Sequence replacements in a minibinder against ZapB

The target was cell division protein ZapB from Gemmatimonadota.

Target sequence: MSVYHYERPDQKAMADLEQLLHHLAEELAGWRRRTLKAEAELQEVRANGGVLAGPELNQSRQRVIELEMENQALRQRIDGAKERLKALTGRITFMEQHGGGNAA

Starting binder sequence: MKKKKKKKKKKRRKILKRFRKRAKKKKFSKIPEYIELLKEFVKASGELSPDDIIEILEAVFEILVIAARSGKKDPQNDRVMDLLLELLDILKDL

In silico complex, binder last:
């Protein structure tokens, strides 16, 4: 058994960072599922409401309004993040084009 | 209870403040500390919103910039950059 089987703190830290990024990928997949489910649910309620009358139609219309508000809120959160995404992408592109790590 | 939610949000904000303050010093030897703060943020957050995720990705990029300035070529850094770029693509299509 070898006693030099150890990971340097900086190597372990970067491995932890890789793990964190994989976790973020799982979180993003969850958000994608959530948006797809919200859109599918909205479509379903709209389709079912076409055969309703009276109080049931009013309840269906209220549910549509609720789902539309939820979907809009999801979109607004995502759209807000996309502005920061654009800026981050630009910073990464600049770093890649200028060889990253030039001493200045 | 709504008290728990408020405390959680306040704790998250304090962790990010500490990260930003310390990462501004751009010290290569402090990269493990920067990463530990990000792990604390994720743990304190529970569910991560798209805003939270992009904030973490911005922080990861800052760490990669610090690592790149050291002049060391490390395949581990390249893998982290590749993952970062993949996540940005996923976010773009969200």
């Amino acid at each position: 058994m070898s006693v030099y089987h150890y990971e340097r703190p900086d190597q372990k830290a970067m491995a932890d960072l890789e793990q964190l990024l994989h976790h973020l990928a799982e979180e993003l997949a969850g958000w994608r599922r959530r948006t797809l489910k919200a859109e599918a649910e909205l479509q379903e309620v709209r389709a079912n409401g076409g055969v309703l009358a009276g109080p049931e139609l009013n309840q269906s219309r209220q549910r549509v309004i609720e789902l539309e508000m939820e979907n809009q809120a999801l979109r607004q959160r995502i759209d807000g993040a996309k502005e920061r995404l654009k800026a981050l992408t630009g910073r990464i592109t600049f770093m890649e084009q200028h060889g990253g790590g030039n001493a200045a | 209870m709504k008290k728990k939610k408020k405390k959680k949000k306040k704790k998250r904000r304090k962790i990010l403040k500490r990260f930003r303050k310390r990462a501004k010093k751009k010290k290569f030897s402090k990269i493990p500390e920067y990463i530990e703060l990000l792990k604390e943020f994720v743990k304190a957050s529970g569910e991560l919103s798209p805003d939270d995720i992009i904030e973490i990705l911005e922080a990861v990029f800052e760490i990669l910039v610090i690592a790149a300035r050291s002049g060391k070529k490390d395949p581990q850094n390249d893998r982290v950059m590749d993952l970062l770029l993949e996540l940005l693509d996923i976010l773009k299509d969200l």

All structures and effects on binding were computed, not measured, and reflect how a structure prediction model judged the interface.

1. The first variant changed binder L to Y at position 57, E to F at position 62, I to F at position 63 and L to D at position 84. It was predicted to be strongly deleterious, so the starting binder remained the parent sequence. Y57 left target L24 and hydrogen-bonded to the backbone of target L21 and A25. F63 reached target M14, but F62 lost the salt bridge to target R91. D84 put a charge against hydrophobic target I92, a plausible cost, though no replacement was tested alone.

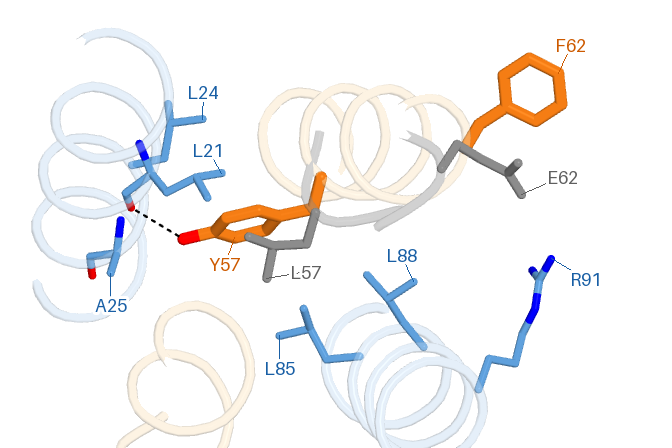
L to Y at position 57 and E to F at position 62 near target L21, L24 and R91, with old side chains gray, new ones orange and target residues blue. Only one of the repeated predictions is pictured each time, with dashes for its possible hydrogen bonds; only those that persist from model to model count as bonds in the text.

2. Replacing L to F at position 48, R to L at position 79 and L to M at position 83 was predicted to be strongly deleterious. The variant could not be placed reliably, leaving its contacts unknown. In the parent sequence, which was retained, binder L48 lay against target E27, R79 paired with target E18, and L83 touched target E18, L21 and H22. Leucine cannot form that salt bridge, which may have contributed.

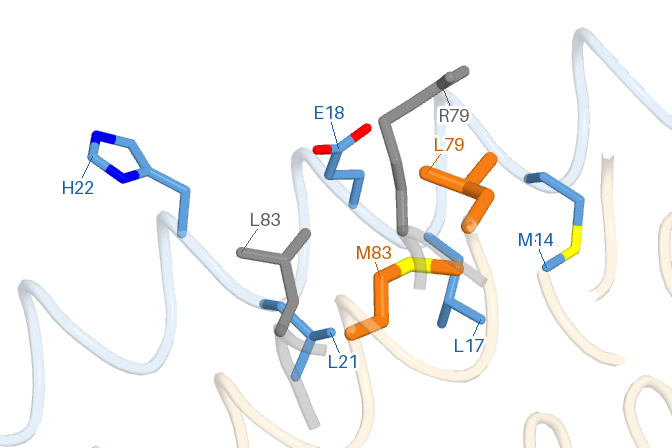
L to M at position 83 and R to L at position 79 near target E18, L21 and H22.

3. This variant combined E to I at position 55, L to F at position 88 and L to F at position 91. It was predicted to be beneficial and became the parent sequence. Binder F91 kept target L28 and also reached A81, K82 and L85, while F88 added target T89 and I92 to its contacts with L85 and L88. The broader nonpolar coverage may have outweighed the lost salt bridge between position 55 and target R84.

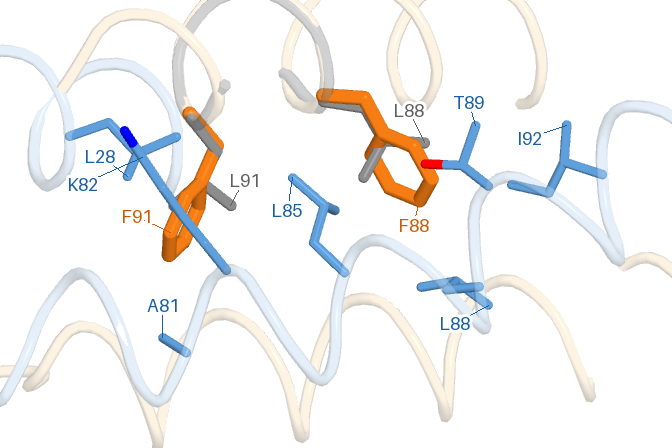
L to F at positions 91 and 88 near target L28, A81, L85 and I92.

4. Together, I to L at position 31, N to S at position 77 and M to F at position 81 were predicted to be neutral and were not kept. Binder positions 31 and 77 only grazed target M14, before and after. F81 settled against target I92, which methionine had merely brushed, without a net gain for the variant.

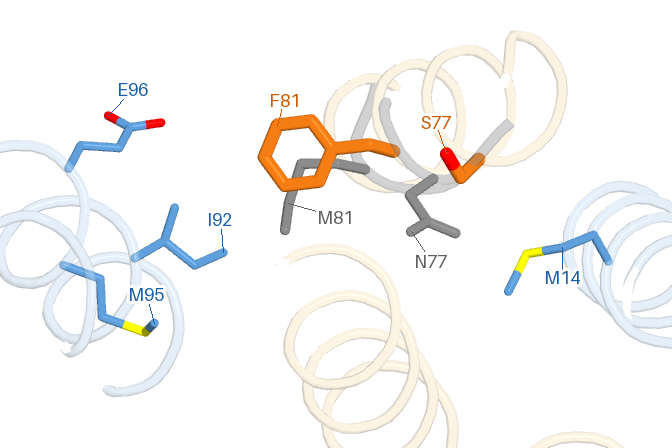
M to F at position 81 and N to S at position 77 near target M14, I92 and M95.

5. The next replacements were D to E at position 51, I to V at position 54, V to A at position 65 and M to F at position 81. Predicted to be beneficial, they all entered the parent sequence. The smaller V54 still covered target A81, R84 and L85, and binder P50 and E58 gained packing against target I78 and R84, respectively, perhaps reflecting a closer fit. E51 and A65 made little or no contact. F81 met target I92, as it had in neutral variant 4, so it could not simply take the credit.

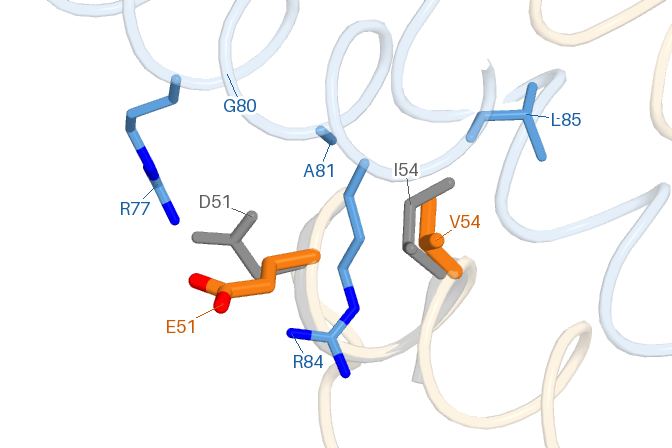
I to V at position 54 and D to E at position 51 near target A81, R84 and L85.

6. A variant with I to V at position 35, I to D at position 55, N to A at position 77 and F to Y at position 81 was predicted to be neutral and was set aside. Binder D55 formed a salt bridge with target R84, and Y81 hydrogen-bonded to target E96. However, the shorter V35 and A77 withdrew from target M14, so lost packing may have offset the polar gains.

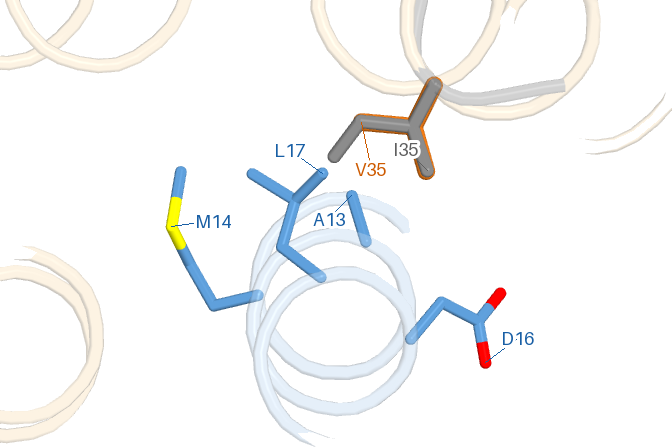
I to V at position 35 near target A13, M14 and L17.

7. The combination of R to L at position 22, F to H at position 61 and D to A at position 93 was predicted to be neutral, leaving the parent sequence unchanged. Binder H61 retained target L88 and I92 but gave up R91 and M95, suggesting that a smaller ring could cover the part that mattered. Positions 22 and 93 had little or no target contact in either form.

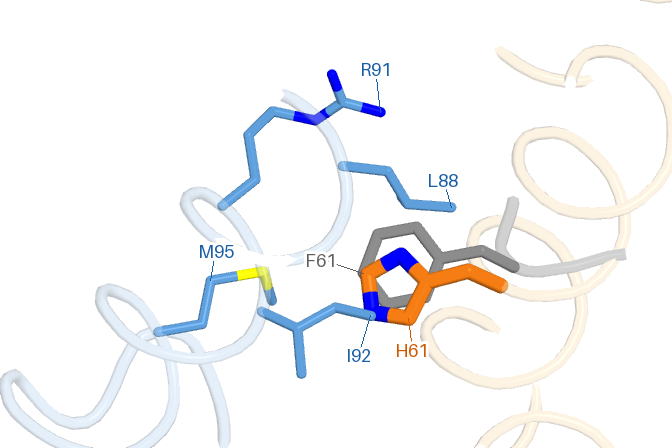
F to H at position 61 near target L88, R91, I92 and M95.

8. This variant carried V to N at position 42, P to F at position 50, F to L at position 81 and L to F at position 87. It was predicted to be strongly deleterious and was dropped. Binder N42 added a hydrogen bond to target H23, F50 added target L28 and L74, L81 added target M95 and E96, and F87 added target L28. Elsewhere, binder L38, L57 and E58 lost packing against target L20, L24 and R84, respectively. The new bulk may have disturbed the wider fit.

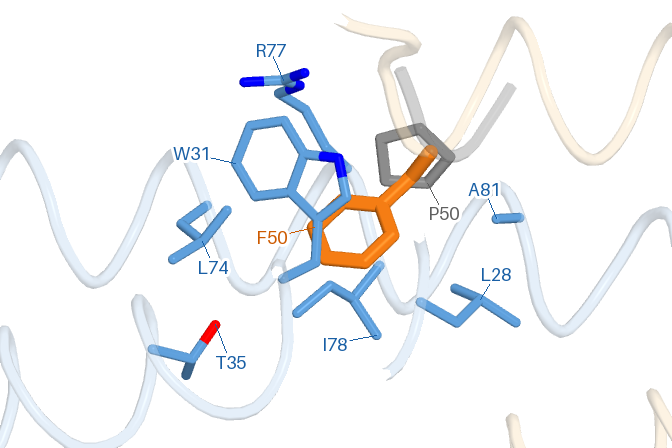
P to F at position 50 near target L28, W31, L74 and I78.

9. Changing I to V at position 35, D to E at position 52 and I to D at position 55 was predicted to be neutral, and the parent sequence stood. Binder V35 lost target M14, while position 52 stayed out of contact. As in variant 6, D55 paired with target R84 while binder P50, V54 and E58 each lost some packing, so the salt bridge again came with no net advantage.

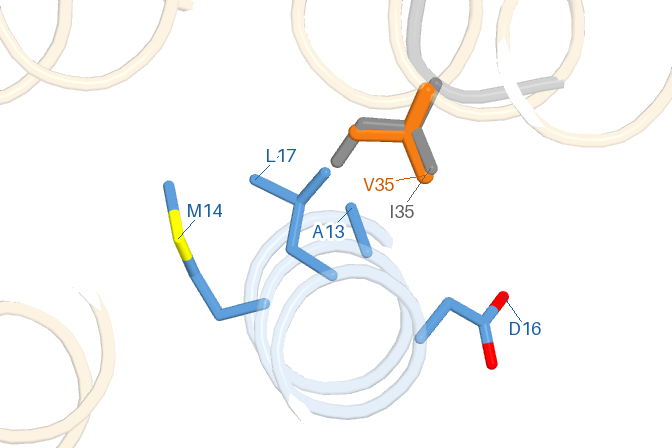
I to V at position 35 beside target A13, M14, D16 and L17.

10. Next came L to D at position 48, E to P at position 62, V to T at position 80 and I to K at position 90. The set was predicted to be strongly deleterious and was discarded. No dependable model of the complex emerged. Binder L48 had rested on target E27, V80 on target L17 and E18, and I90 on target L28. Possible causes include repulsion from target E27, polar groups on nonpolar surfaces and a proline disrupting the binder's third helix.

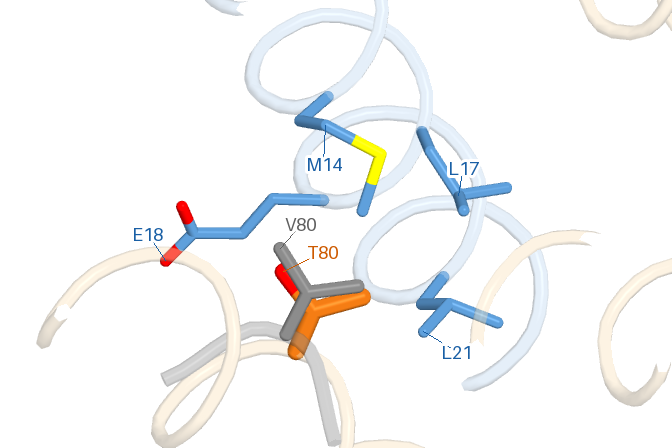
V to T at position 80 near target M14, L17, E18 and L21.

11. With V to L at position 54, E to K at position 58 and K to G at position 72, the variant was predicted to be strongly deleterious and was not adopted. Binder E58 had formed a salt bridge with target R84 and lain against target L88, whereas K58 only skimmed the latter. Reversing the charge beside an arginine was a likely cost. L54 also lost target L85, and G72 removed a positive charge near target R8 without rescuing the variant.

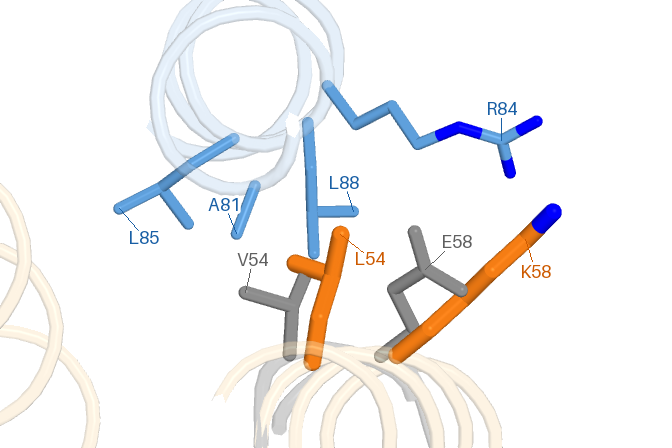
V to L at position 54 and E to K at position 58 near target R84, L85 and L88.

12. The replacements E to N at position 51, E to R at position 58, L to I at position 64 and Q to S at position 76 were predicted to be deleterious and were not kept. Binder R58 still touched target L88, but lost the salt bridge to target R84 and approached positively charged target R91. S76 lost glutamine's hydrogen bond to the target Q11 backbone and its packing there, and I64 made no lasting contact. A new hydrogen bond from N51 to target R84 apparently did not compensate.

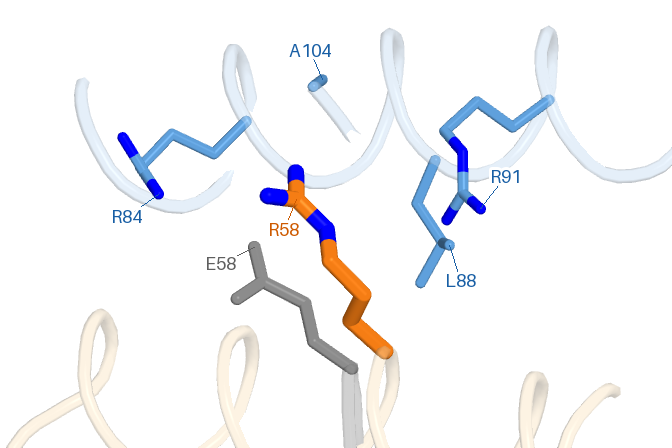
E to R at position 58 near target R84, L88 and R91.

13. This variant changed E to L at position 58, F to Y at position 88 and I to T at position 90. It was predicted to be neutral, so the parent sequence remained. Binder L58 kept target L88 without the salt bridge, Y88 hydrogen-bonded to target T89, and T90 still met target L28. Alongside variants 11 and 12, this suggested that avoiding positive charge at position 58 mattered more than keeping the acid, although Y88 could have masked a loss.

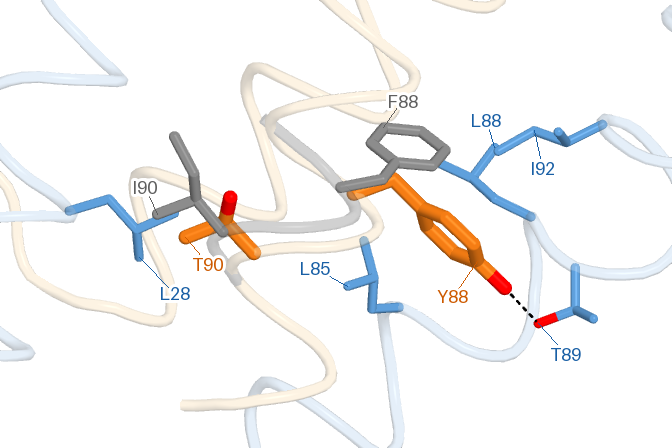
F to Y at position 88 and I to T at position 90 near target L28, L85 and T89.

14. Combining L to M at position 64, F to I at position 91 and L to E at position 94 was predicted to be strongly deleterious, and none was carried forward. Binder I91 kept target L28 but no longer reached A81, K82 or L85. E94 lost leucine's contacts with target W31, R32 and I78, along with a backbone hydrogen bond to target R75. Loosening this end of the binder probably outweighed the packing of M64 against target M14.

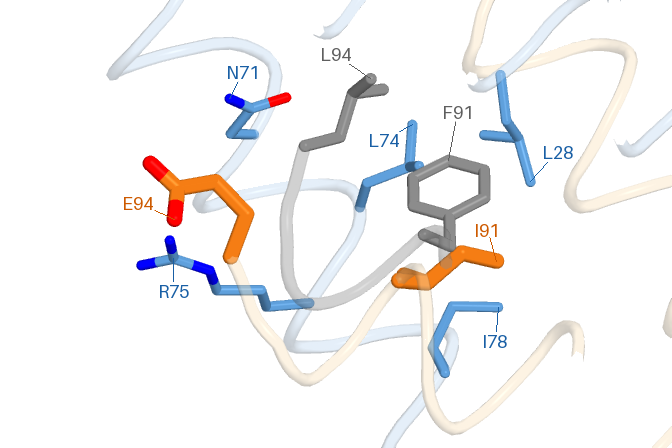
F to I at position 91 and L to E at position 94 near target L28, R75 and I78, with the old binder overlaid on the new pose.

15. Another variant joined I to L at position 31, E to P at position 47 and F to V at position 88. It was predicted to be beneficial and became the parent sequence. The replaced residues' own contacts did not explain this: L31 had no lasting contact, P47 lost a salt bridge to target R34, and V88 kept only target L85. Elsewhere, binder I55, I63 and L87 gained packing against target R84, L17 and L28, respectively, so the helices may have seated better.

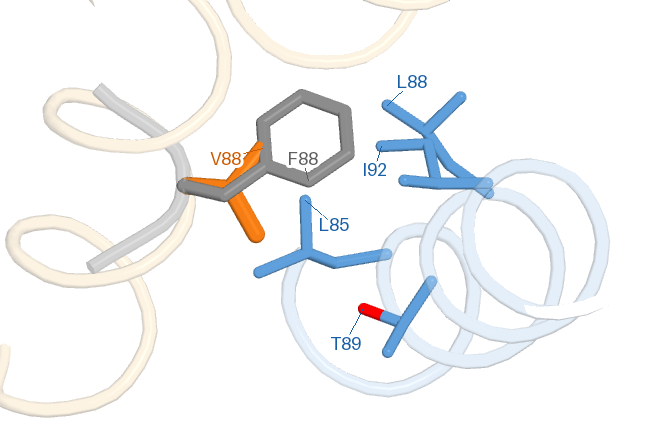
F to V at position 88 near target L85, L88 and I92.

16. Changing F to I at position 28, L to V at position 64 and L to I at position 83 was predicted to be neutral, and the parent sequence was kept. Binder position 28 stayed clear of the target, V64 lost target L17, and I83 held target L21 while exchanging H22 for E18. These modest nonpolar changes appeared to be tolerated.

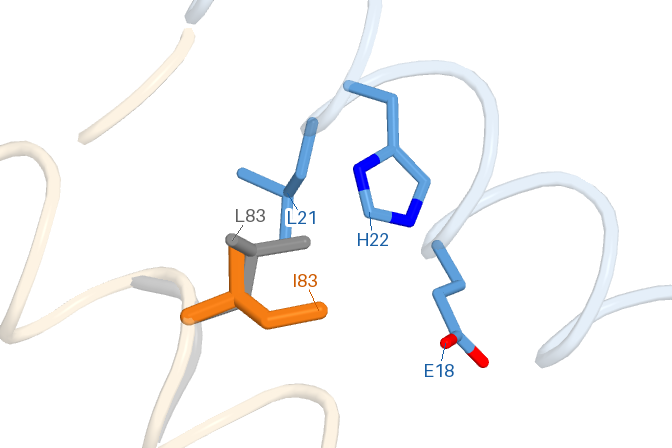
L to I at position 83 near target E18, L21 and H22.

The best design overall was variant 15, which built on variants 3 and 5. It had a confidently modelled interface and was predicted to be far better than the starting binder.

Final binder sequence: MKKKKKKKKKKRRKILKRFRKRAKKKKFSKLPEYIELLKEFVKASGPLSPEDIVIILEAVFEILAIAARSGKKDPQNDRVFDLLLELVDIFKDL

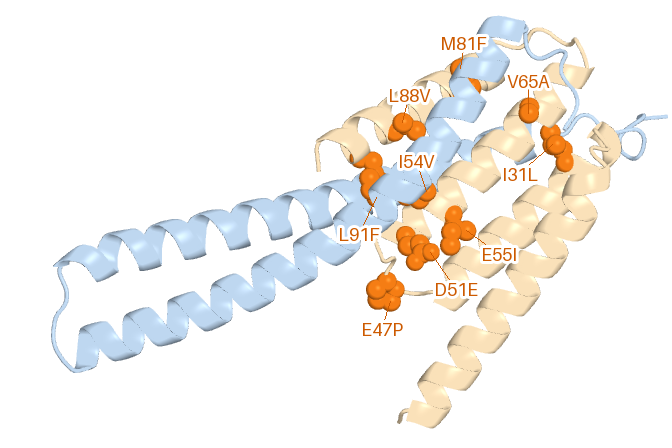
The final complex, with the target pale blue, the binder pale orange and side chains that differ from the start as orange spheres.

Because replacements came in groups, preferences at single positions remain inferences. The predictions favored a broad hydrophobic face, with binder I35, V42, L57, V60, V80, L83 and L87 along target L17, L20, L21, L24 and L28. At the binder's end, they favored aromatic F91 spanning target L28 and L85, and nonpolar L94 against target W31 and I78. Compact P50 and V54 suited the target stretch from I78 to L85, and either ring tried at position 61 covered target L88 and I92. Binder position 88 did not need a large side chain. Near target R84 and R91, position 58 accepted glutamate or leucine, while an acid at position 55 brought no evident advantage.

The predictions disfavored variants that put positive charge at position 58, charged residues at nonpolar positions 48, 84, 90 or 94, proline at helical position 62, or aromatic bulk at positions 48, 50, 57 or 87. Overall, they favored preserving packing across the whole interface over adding contacts at one site.